The starting design was a 115-residue nanobody set against a polymerase beta nucleotidyltransferase domain-containing protein from Gammaproteobacteria.

Target: MDIEEAATIVAKWAEQKKEISKVQFFGSRVKGTHTSESDLDVAIELVSNLDESGGLSIWMRSSDLWTEELNALLPCDVQAEWDDGENTDIINSGLLEARMLVYEKI

Starting design: EVQLVESGGGLVQTGDSLRLSCAASGSLEGVRIMAWFRQAPGKQRELVARVNSLGKPTYADFAKVRFTISRDTAKQTVYLQMSSLRPEDTAVYYCAVVKRRGGYWGQGTQVTVSS

Predicted complex (target, then binder):
Amino acid sequence: MDIEEAATIVAKWAEQKKEISKVQFFGSRVKGTHTSESDLDVAIELVSNLDESGGLSIWMRSSDLWTEELNALLPCDVQAEWDDGENTDIINSGLLEARMLVYEKI
Amino acid sequence: EVQLVESGGGLVQTGDSLRLSCAASGSLEGVRIMAWFRQAPGKQRELVARVNSLGKPTYADFAKVRFTISRDTAKQTVYLQMSSLRPEDTAVYYCAVVKRRGGYWGQGTQVTVSS
Repeated sequence: MDIEEAATIVAKWAEQKKEISKVQFFGSRVKGTHTSESDLDVAIELVSNLDESGGLSIWMRSSDLWTEELNALLPCDVQAEWDDGENTDIINSGLLEARMLVYEKI
Repeated sequence: EVQLVESGGGLVQTGDSLRLSCAASGSLEGVRIMAWFRQAPGKQRELVARVNSLGKPTYADFAKVRFTISRDTAKQTVYLQMSSLRPEDTAVYYCAVVKRRGGYWGQGTQVTVSS
């Protein structure tokens, strides 16, 4: 499955989640440095005004289920990460190198 | 694969201070956020404070003045200093950790503030 097919599947999945505001791919599969065994790195932004925690409670409650759902839909292992809008070296570095917009809530 | 052990809860009086501790162990690579939540009887679990990997804290409005979150990265321990405690602070306080790929909860520690 190529990255564009994965993006279509993930976008359709994300559209069903009222909590999700944006999804991007990053990492080796976007850079083209991946193997068939590489993870798919997925950054998820949440609608922060749905709760008082800025999305943290939503992430804590949902991330395992969401990862299971995505792994069931895709032939590769999904590594889903919450993009909380803060400057963290881990997720910001990956998105700065290469990213692909998959879904954004209108 | 993260284990969280809270301590420091107990019964105190209005106006007292209390310090909660949460020691994290296990697979701690990539810890992004350490946080405290609380859950009062009949209420949903709510954020108290969180601290990111750069040491930046964020507080719920009710906690901004009276509570301080801090993190000891070498010990992978997060603290909640609670001051001027009130009966409405009575709750089970839970430690939480967010890694790159998961979120983890502690077992909780009871804080009870009597009038």

All structures here were modelled, and every effect on binding was predicted from those models rather than measured. Numbering runs sequentially along each chain, without an antibody scheme.

The binder's Ile33, Phe37, Leu47, Arg50 and Trp105 covered a largely helical stretch of the target from Ser53 to Met60, with Ile33 also reaching target Trp82. Polar contacts ran from CDR1 Arg32 to target Trp82 and Asp84, from CDR2 Arg50 and Asn52 to target Glu86, and from CDR3 Arg100 and Arg101 to target Asp41, Gln79 and Glu81. Each round edited the running best, initially this design.

Round 1 made Val98→Met in CDR3, where valine grazed target Leu56, Trp59 and Met60. With this edit, binding was predicted to be comparable, and it was not kept. Methionine pressed against those residues and target Trp82, but hydrogen bonds to target Glu86 and Gln79 disappeared, perhaps offsetting the fuller packing.

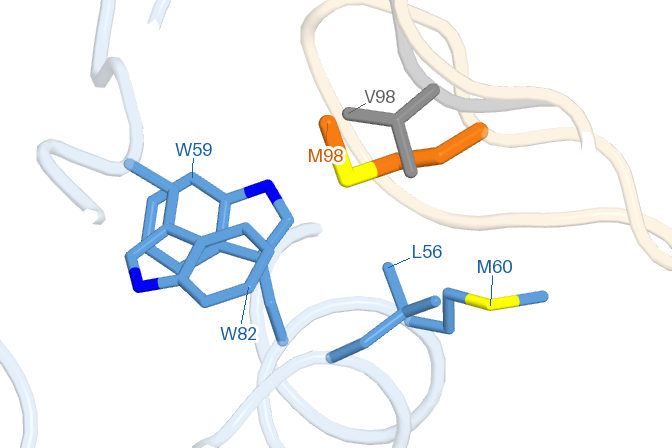
Val98→Met beside target Leu56, Trp59, Met60 and Trp82, with the old side chain gray, the new one orange and the target's residues blue. These views use one predicted model apiece and draw its polar contacts as dashes; some don't hold up in repeat predictions, and the text doesn't count them.

Round 2 tried Arg101→Tyr, replacing a side chain that lay against target Gln79 and hydrogen-bonded to it. Carrying tyrosine, the binder was expected to attach about as firmly, so arginine stayed. The ring met target Gln79 and Glu81, and a hydrogen bond to Glu81 plausibly replaced the old one.

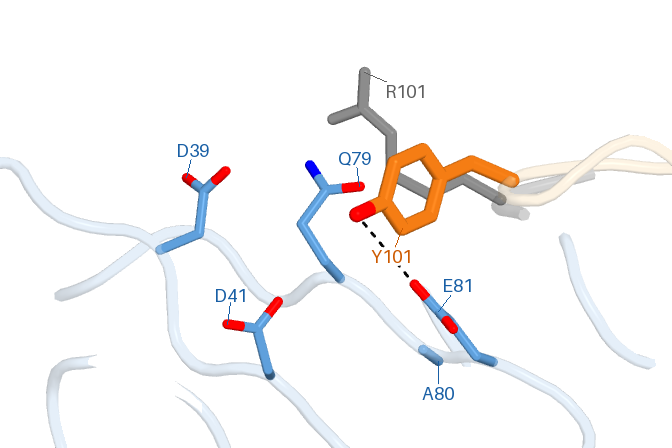
Arg101→Tyr with target Asp39, Asp41, Gln79 and Glu81.

Round 3 combined Gly30→Thr/Ile33→Glu in CDR1. Glycine had brushed target Ile90, while isoleucine rested on target Leu56 and Trp82. Against the running best, the pair was computed to be weaker and was dropped. Thr30 found no steady partner, and Glu33 gave up the nonpolar contacts while bringing negative charge near target Asp84. That is a likely cost, though neither edit was tested alone.

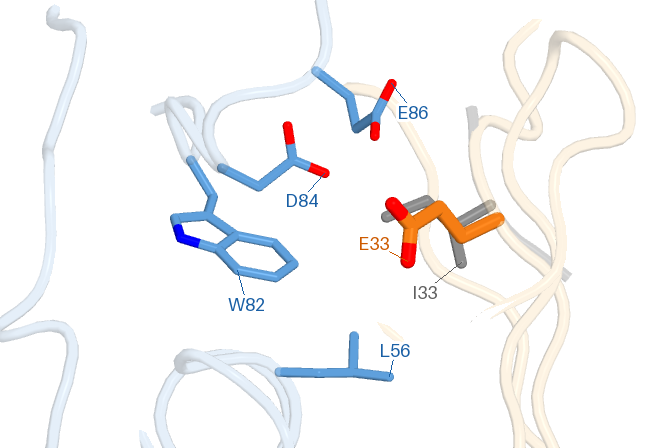
Ile33→Glu with target Leu56, Trp82, Asp84 and Glu86.

Round 4 made Ile33→Pro/Ser53→Asn, changing the same isoleucine and a CDR2 serine at the edge of target Thr88. The variant was predicted to be the weaker binder and was discarded. Its position on the target was too uncertain to read contacts from. Proline may have distorted CDR1, but that is conjecture.

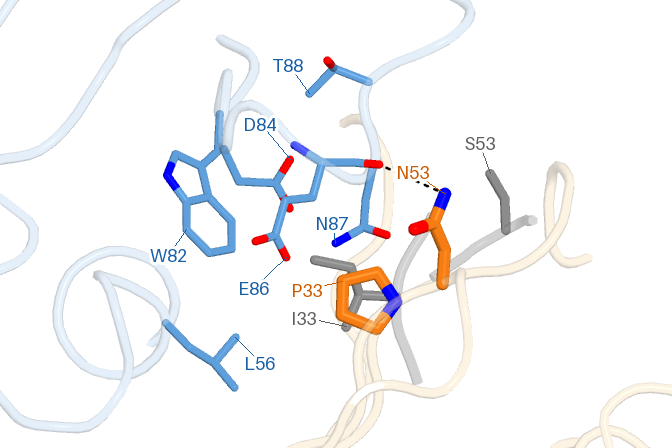
Ile33→Pro/Ser53→Asn with target Leu56, Trp82, Asn87 and Thr88.

Round 5 introduced Gly103→Leu/Tyr104→Trp in CDR3. Both old residues skimmed target Met60, and the glycine also came near target Ser63. The substitutions were roughly neutral for predicted affinity and were not retained. Leu103 settled against the methionine while Trp104 stayed peripheral, so the added bulk apparently bought little.

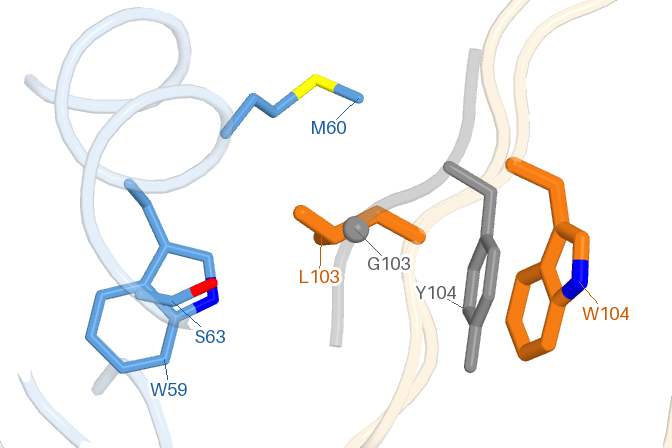
Gly103→Leu/Tyr104→Trp with target Trp59, Met60 and Ser63.

Round 6 paired Arg32→Lys/Leu54→Tyr. The arginine bonded to the target's Trp82 backbone and formed a salt bridge with Asp84, while the leucine just reached target Asn87. With both edits, modelled binding was comparable, and the running best stood. Lysine reproduced the arginine's interactions, and tyrosine hydrogen-bonded to target Asp89 and the Asn87 backbone. The contacts do not explain why this brought no gain.

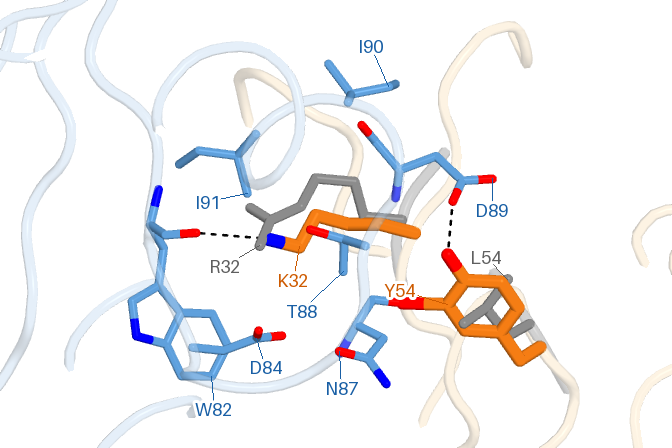
Arg32→Lys/Leu54→Tyr with target Trp82, Asp84, Asn87 and Asp89.

Round 7 tested Leu54→Asp at that same light contact with target Asn87. Carrying aspartate, the binder was expected to hold with similar firmness, and the edit was set aside. Asp54 had no lasting partner, although binder Asn52 picked up a hydrogen bond to target Asn87. The leucine seemed to contribute little.

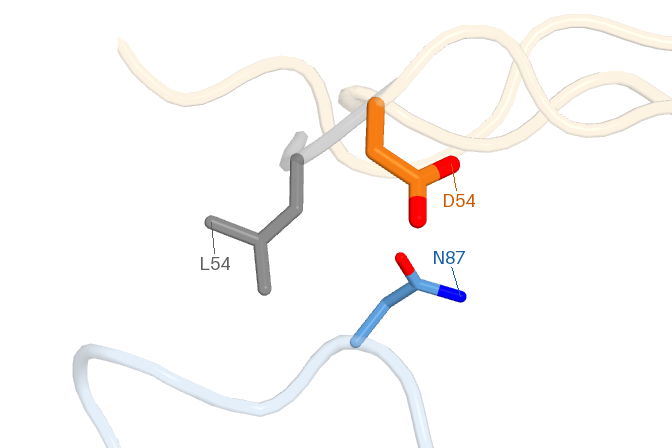
Leu54→Asp with target Asn87.

Round 8 made Ser53→Lys/Thr58→Ser, at binder positions bordering target Thr88 and Glu86, respectively. Set against the running best, the pair was computed to be equivalent and was not adopted. Neither new residue engaged the target steadily, and binder Asn52 lost its bond to target Glu86, suggesting that these contacts carried little weight.

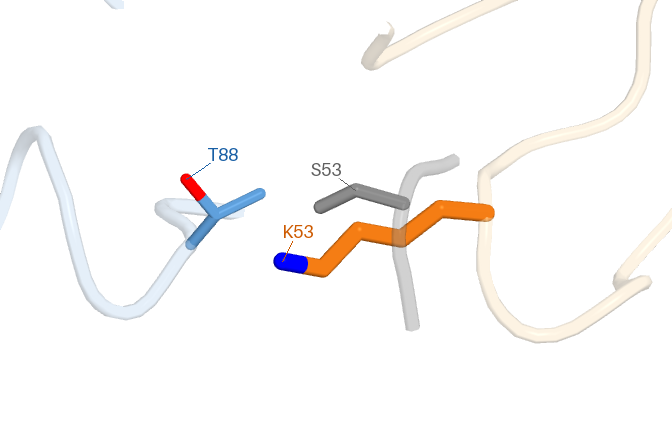
Ser53→Lys with target Thr88.

Round 9 tried Ile33→Leu/Thr58→Lys. Isoleucine had spanned target Leu56 and Trp82, and threonine lay at the fringe of target Glu86. The variant was predicted to bind about equally well and was left behind. Leu33 kept only the Leu56 contact, while Lys58 formed a salt bridge with Glu86. A loss and a gain may have cancelled, or both may have been minor.

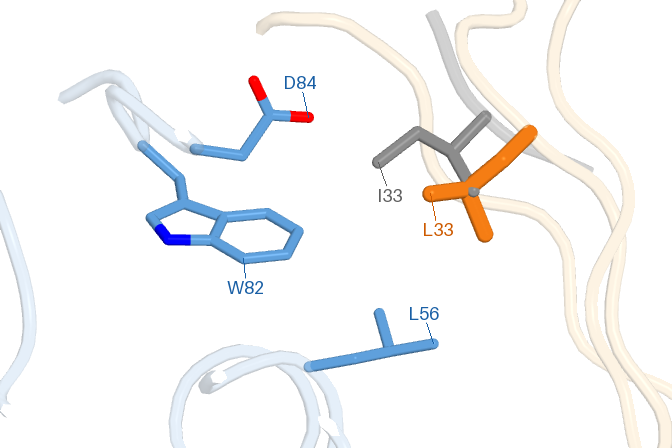
Ile33→Leu with target Leu56, Trp82 and Asp84.

Round 10 made Leu54→Gly, removing the side chain that grazed target Asn87. The substitution left predicted affinity about level and was not kept. Glycine made no stable contact, and the bond from binder Asn52 to target Glu86 lapsed. With tyrosine, aspartate and glycine all tolerated, binder position 54 looked permissive.

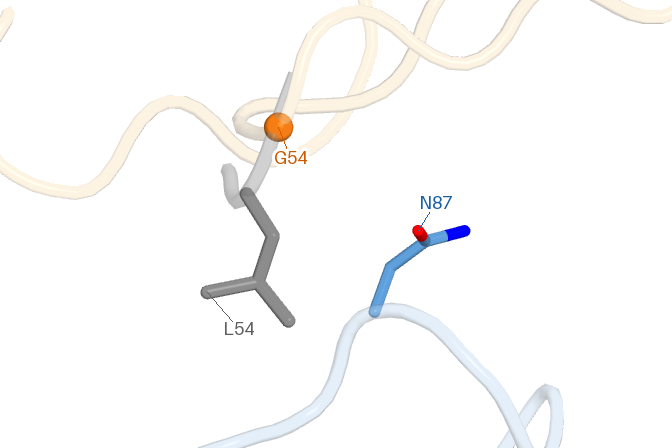
Leu54→Gly with target Asn87.

Round 11 tested Arg101→Met, again replacing the arginine bonded to target Gln79. With methionine there, computed binding was comparable, and arginine remained. Met101 still leaned on Gln79 without the hydrogen bond, so packing apparently sufficed in this version of the interface.

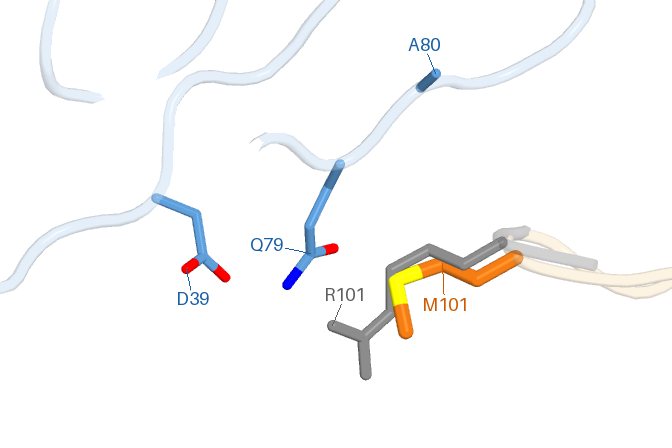
Arg101→Met with target Asp39, Gln79 and Ala80.

Round 12 combined Arg100→Lys/Gly103→Ala. The arginine formed salt bridges with target Asp41 and Glu81 and lay along Glu81 and Ile90, while the glycine hovered near target Met60 and Ser63. Carrying both edits, the binder was expected to attach more firmly, and this became the running best. Lys100 kept the packing without the salt bridges, and binder Ala103 and Ala96 both closed onto target Met60. A snugger fit to the helix may have helped, but the credit cannot be divided between the edits.

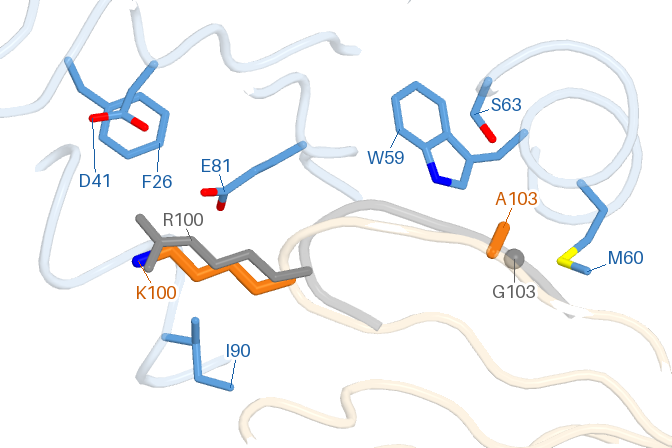
Arg100→Lys/Gly103→Ala with target Asp41, Met60, Ser63, Glu81 and Ile90.

Round 13 made Ile33→Thr/Ala35→Thr. Isoleucine had contacted target Leu56 and Trp82, and alanine only just met Leu56. Compared with the running best, the pair was computed to be far weaker and was rejected. No reliable binding arrangement emerged. Hydroxyl groups may suit this nonpolar patch poorly, though no contacts were available to support that reading.

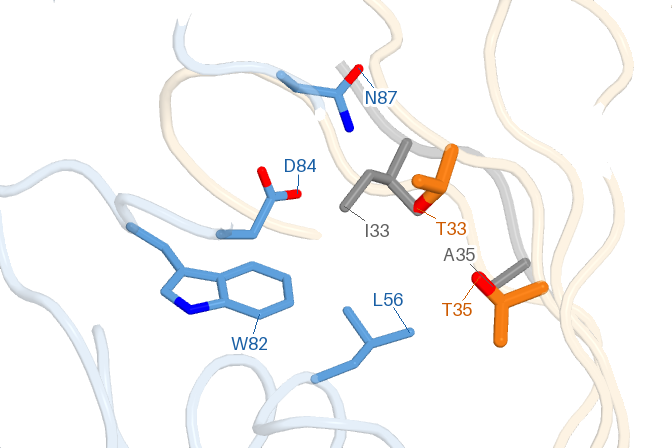
Ile33→Thr/Ala35→Thr with target Leu56, Trp82, Asp84 and Asn87.

Round 14 tried Leu28→Met at a CDR1 position with no consistent target contact. The variant was predicted to be an equally good binder and was not taken up. Methionine also stayed clear of the target, which probably explains the indifference.

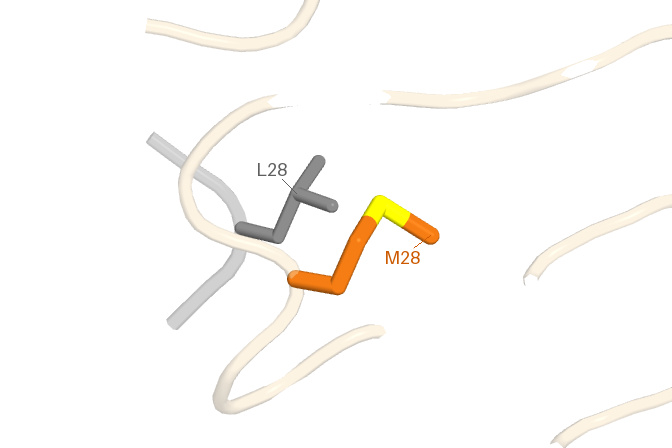
Leu28→Met, with no target residue close enough to be drawn.

Round 15 paired Arg101→Leu/Ala103→Gly. By now the arginine formed a salt bridge with target Asp41 as well as touching Gln79, and the alanine sat against target Met60. The substitutions reduced predicted affinity and were dropped. Leucine retained the Gln79 contact but could not pair with the acid, and glycine largely let go of Met60. Either loss could have mattered.

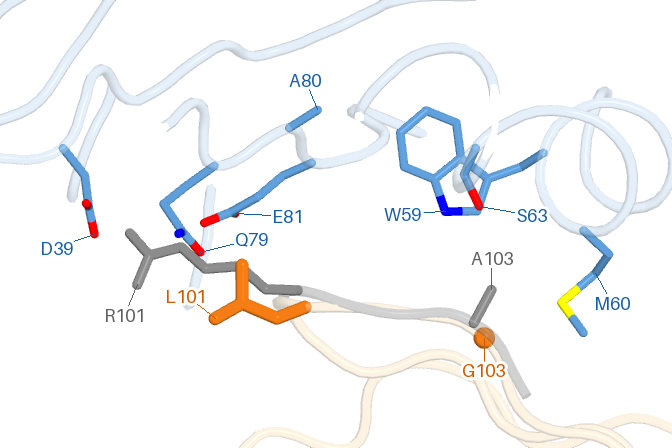
Arg101→Leu/Ala103→Gly with target Met60, Ser63, Gln79 and Glu81.

Round 16 made Lys100→Tyr, where lysine lay across target Glu81 and Ile90. With this edit, binding was predicted to be better, and it was carried forward. Tyrosine kept both contacts and extended to target Ile91, while binder Arg32 gained a salt bridge to target Asp89. A broad ring probably covers the neighboring isoleucines better than a thin, charged chain.

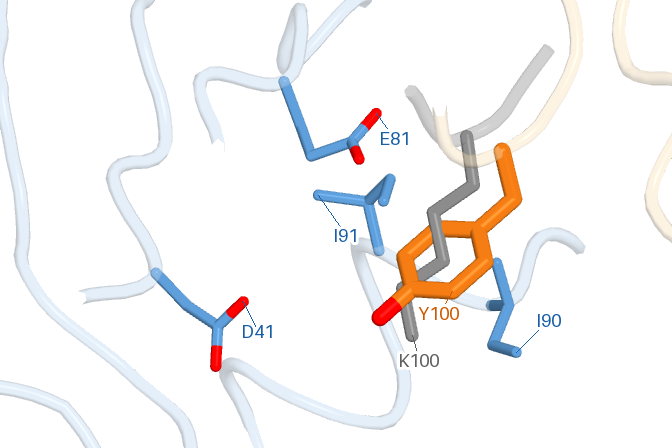
Lys100→Tyr with target Asp41, Glu81, Ile90 and Ile91.

Round 17 combined Ile33→Met/Ala103→Tyr. In the running best, isoleucine touched target Trp82 and alanine touched target Met60. Carrying the pair, the binder was expected to attach far less firmly, and it was discarded. Met33 reached target Leu56 as well as Trp82, and Tyr103 lay on Met60 and bonded to its backbone. However, binder Ala96, Val98 and Tyr100 lost their contacts with target Met60, Trp59 and Glu81, respectively. The added bulk may have levered CDR3 away, though neither edit was isolated.

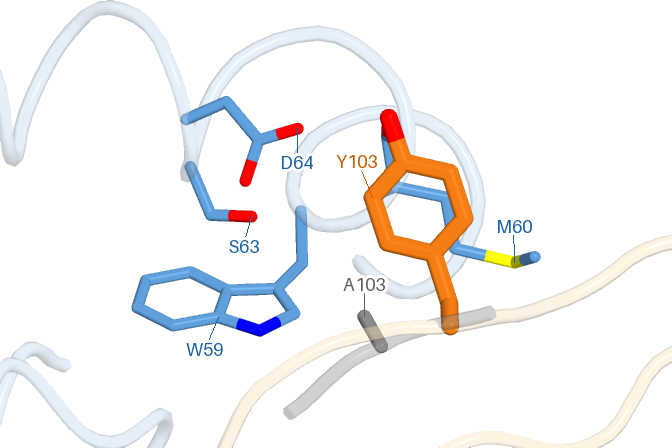
Ala103→Tyr with target Trp59, Met60, Ser63 and Asp64.

Round 18 introduced Arg32→Gln/Val97→Met. The arginine bonded to the target's Trp82 backbone, paired with Asp84 and Asp89, and lay against Asp89 and Ile91. The valine skimmed target Met60. Against the running best, the variant was computed to be stronger and took its place. Gln32 nestled against target Thr88 and Ile90 and hydrogen-bonded to the backbone of Asp89, Ile90 and Ile91, while binder Arg50 took over target Asp84. Met97 remained marginal. An amide, able to both donate and accept hydrogen bonds, suits exposed backbone, so glutamine is the likelier contributor, though it was not tested alone.

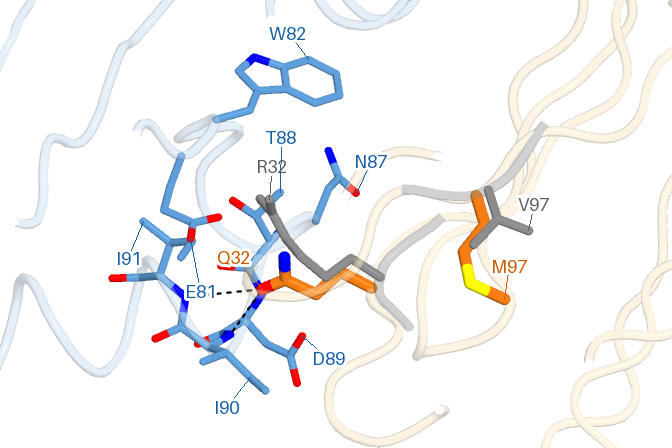
Arg32→Gln/Val97→Met with target Trp82, Thr88, Asp89, Ile90 and Ile91.

Round 19 tested Arg101→Ala. The arginine now formed salt bridges with target Asp39 and Asp41, touched Gln79, and used its backbone to bond to Glu81. The variant was predicted to be the weaker binder, so arginine stayed. Alanine preserved the Gln79 contact and the backbone bond but lost the salt bridges. These probably mattered, since tyrosine and methionine had been tolerated when the arginine had no such pairing.

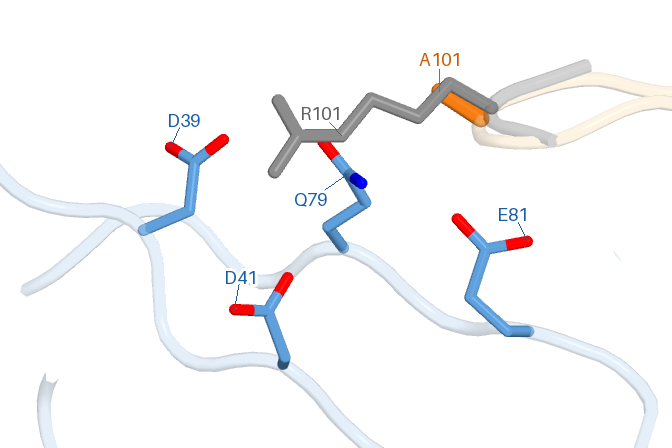
Arg101→Ala with target Asp39, Asp41, Gln79 and Glu81.

The best design overall came from round 18 and differed from the start by Arg32→Gln/Val97→Met/Arg100→Tyr/Gly103→Ala. It was predicted to bind far better than the starting design, with a confidently modelled interface.

Final design: EVQLVESGGGLVQTGDSLRLSCAASGSLEGVQIMAWFRQAPGKQRELVARVNSLGKPTYADFAKVRFTISRDTAKQTVYLQMSSLRPEDTAVYYCAMVKYRGAYWGQGTQVTVSS

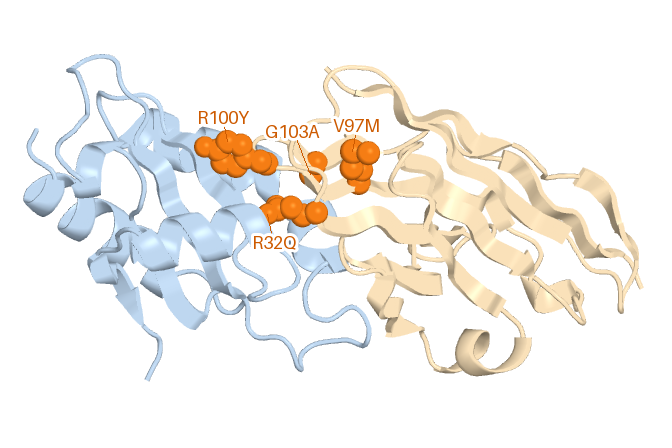
The whole final complex, with the target pale blue, the binder pale orange and the side chains that differ from the start as orange spheres.

For this target, the predictions favored nonpolar cover over Leu56, Trp59, Met60 and Trp82, supplied by the binder's Ile33, Phe37, Ala96, Val98, Ala103 and Trp105. They favored an aromatic ring at binder position 100 against target Ile90 and Ile91, and arginine at 101 once it paired with target Asp39 and Asp41. On evidence from paired edits, they also favored an amide at binder position 32 for the target's Asp89 to Ile91 backbone, and a small side chain at 103, where leucine was tolerated too. Binder Arg50 and Asn52 completed the polar rim at target Asp84 and Asn87.

The predictions disfavored variants with glutamate, threonine or proline at binder position 33, and the combination of Met33 with Tyr103. Changes at binder positions 28, 54 and 58 offered little, and extra contacts did not reliably improve predicted binding, particularly when established ones were lost.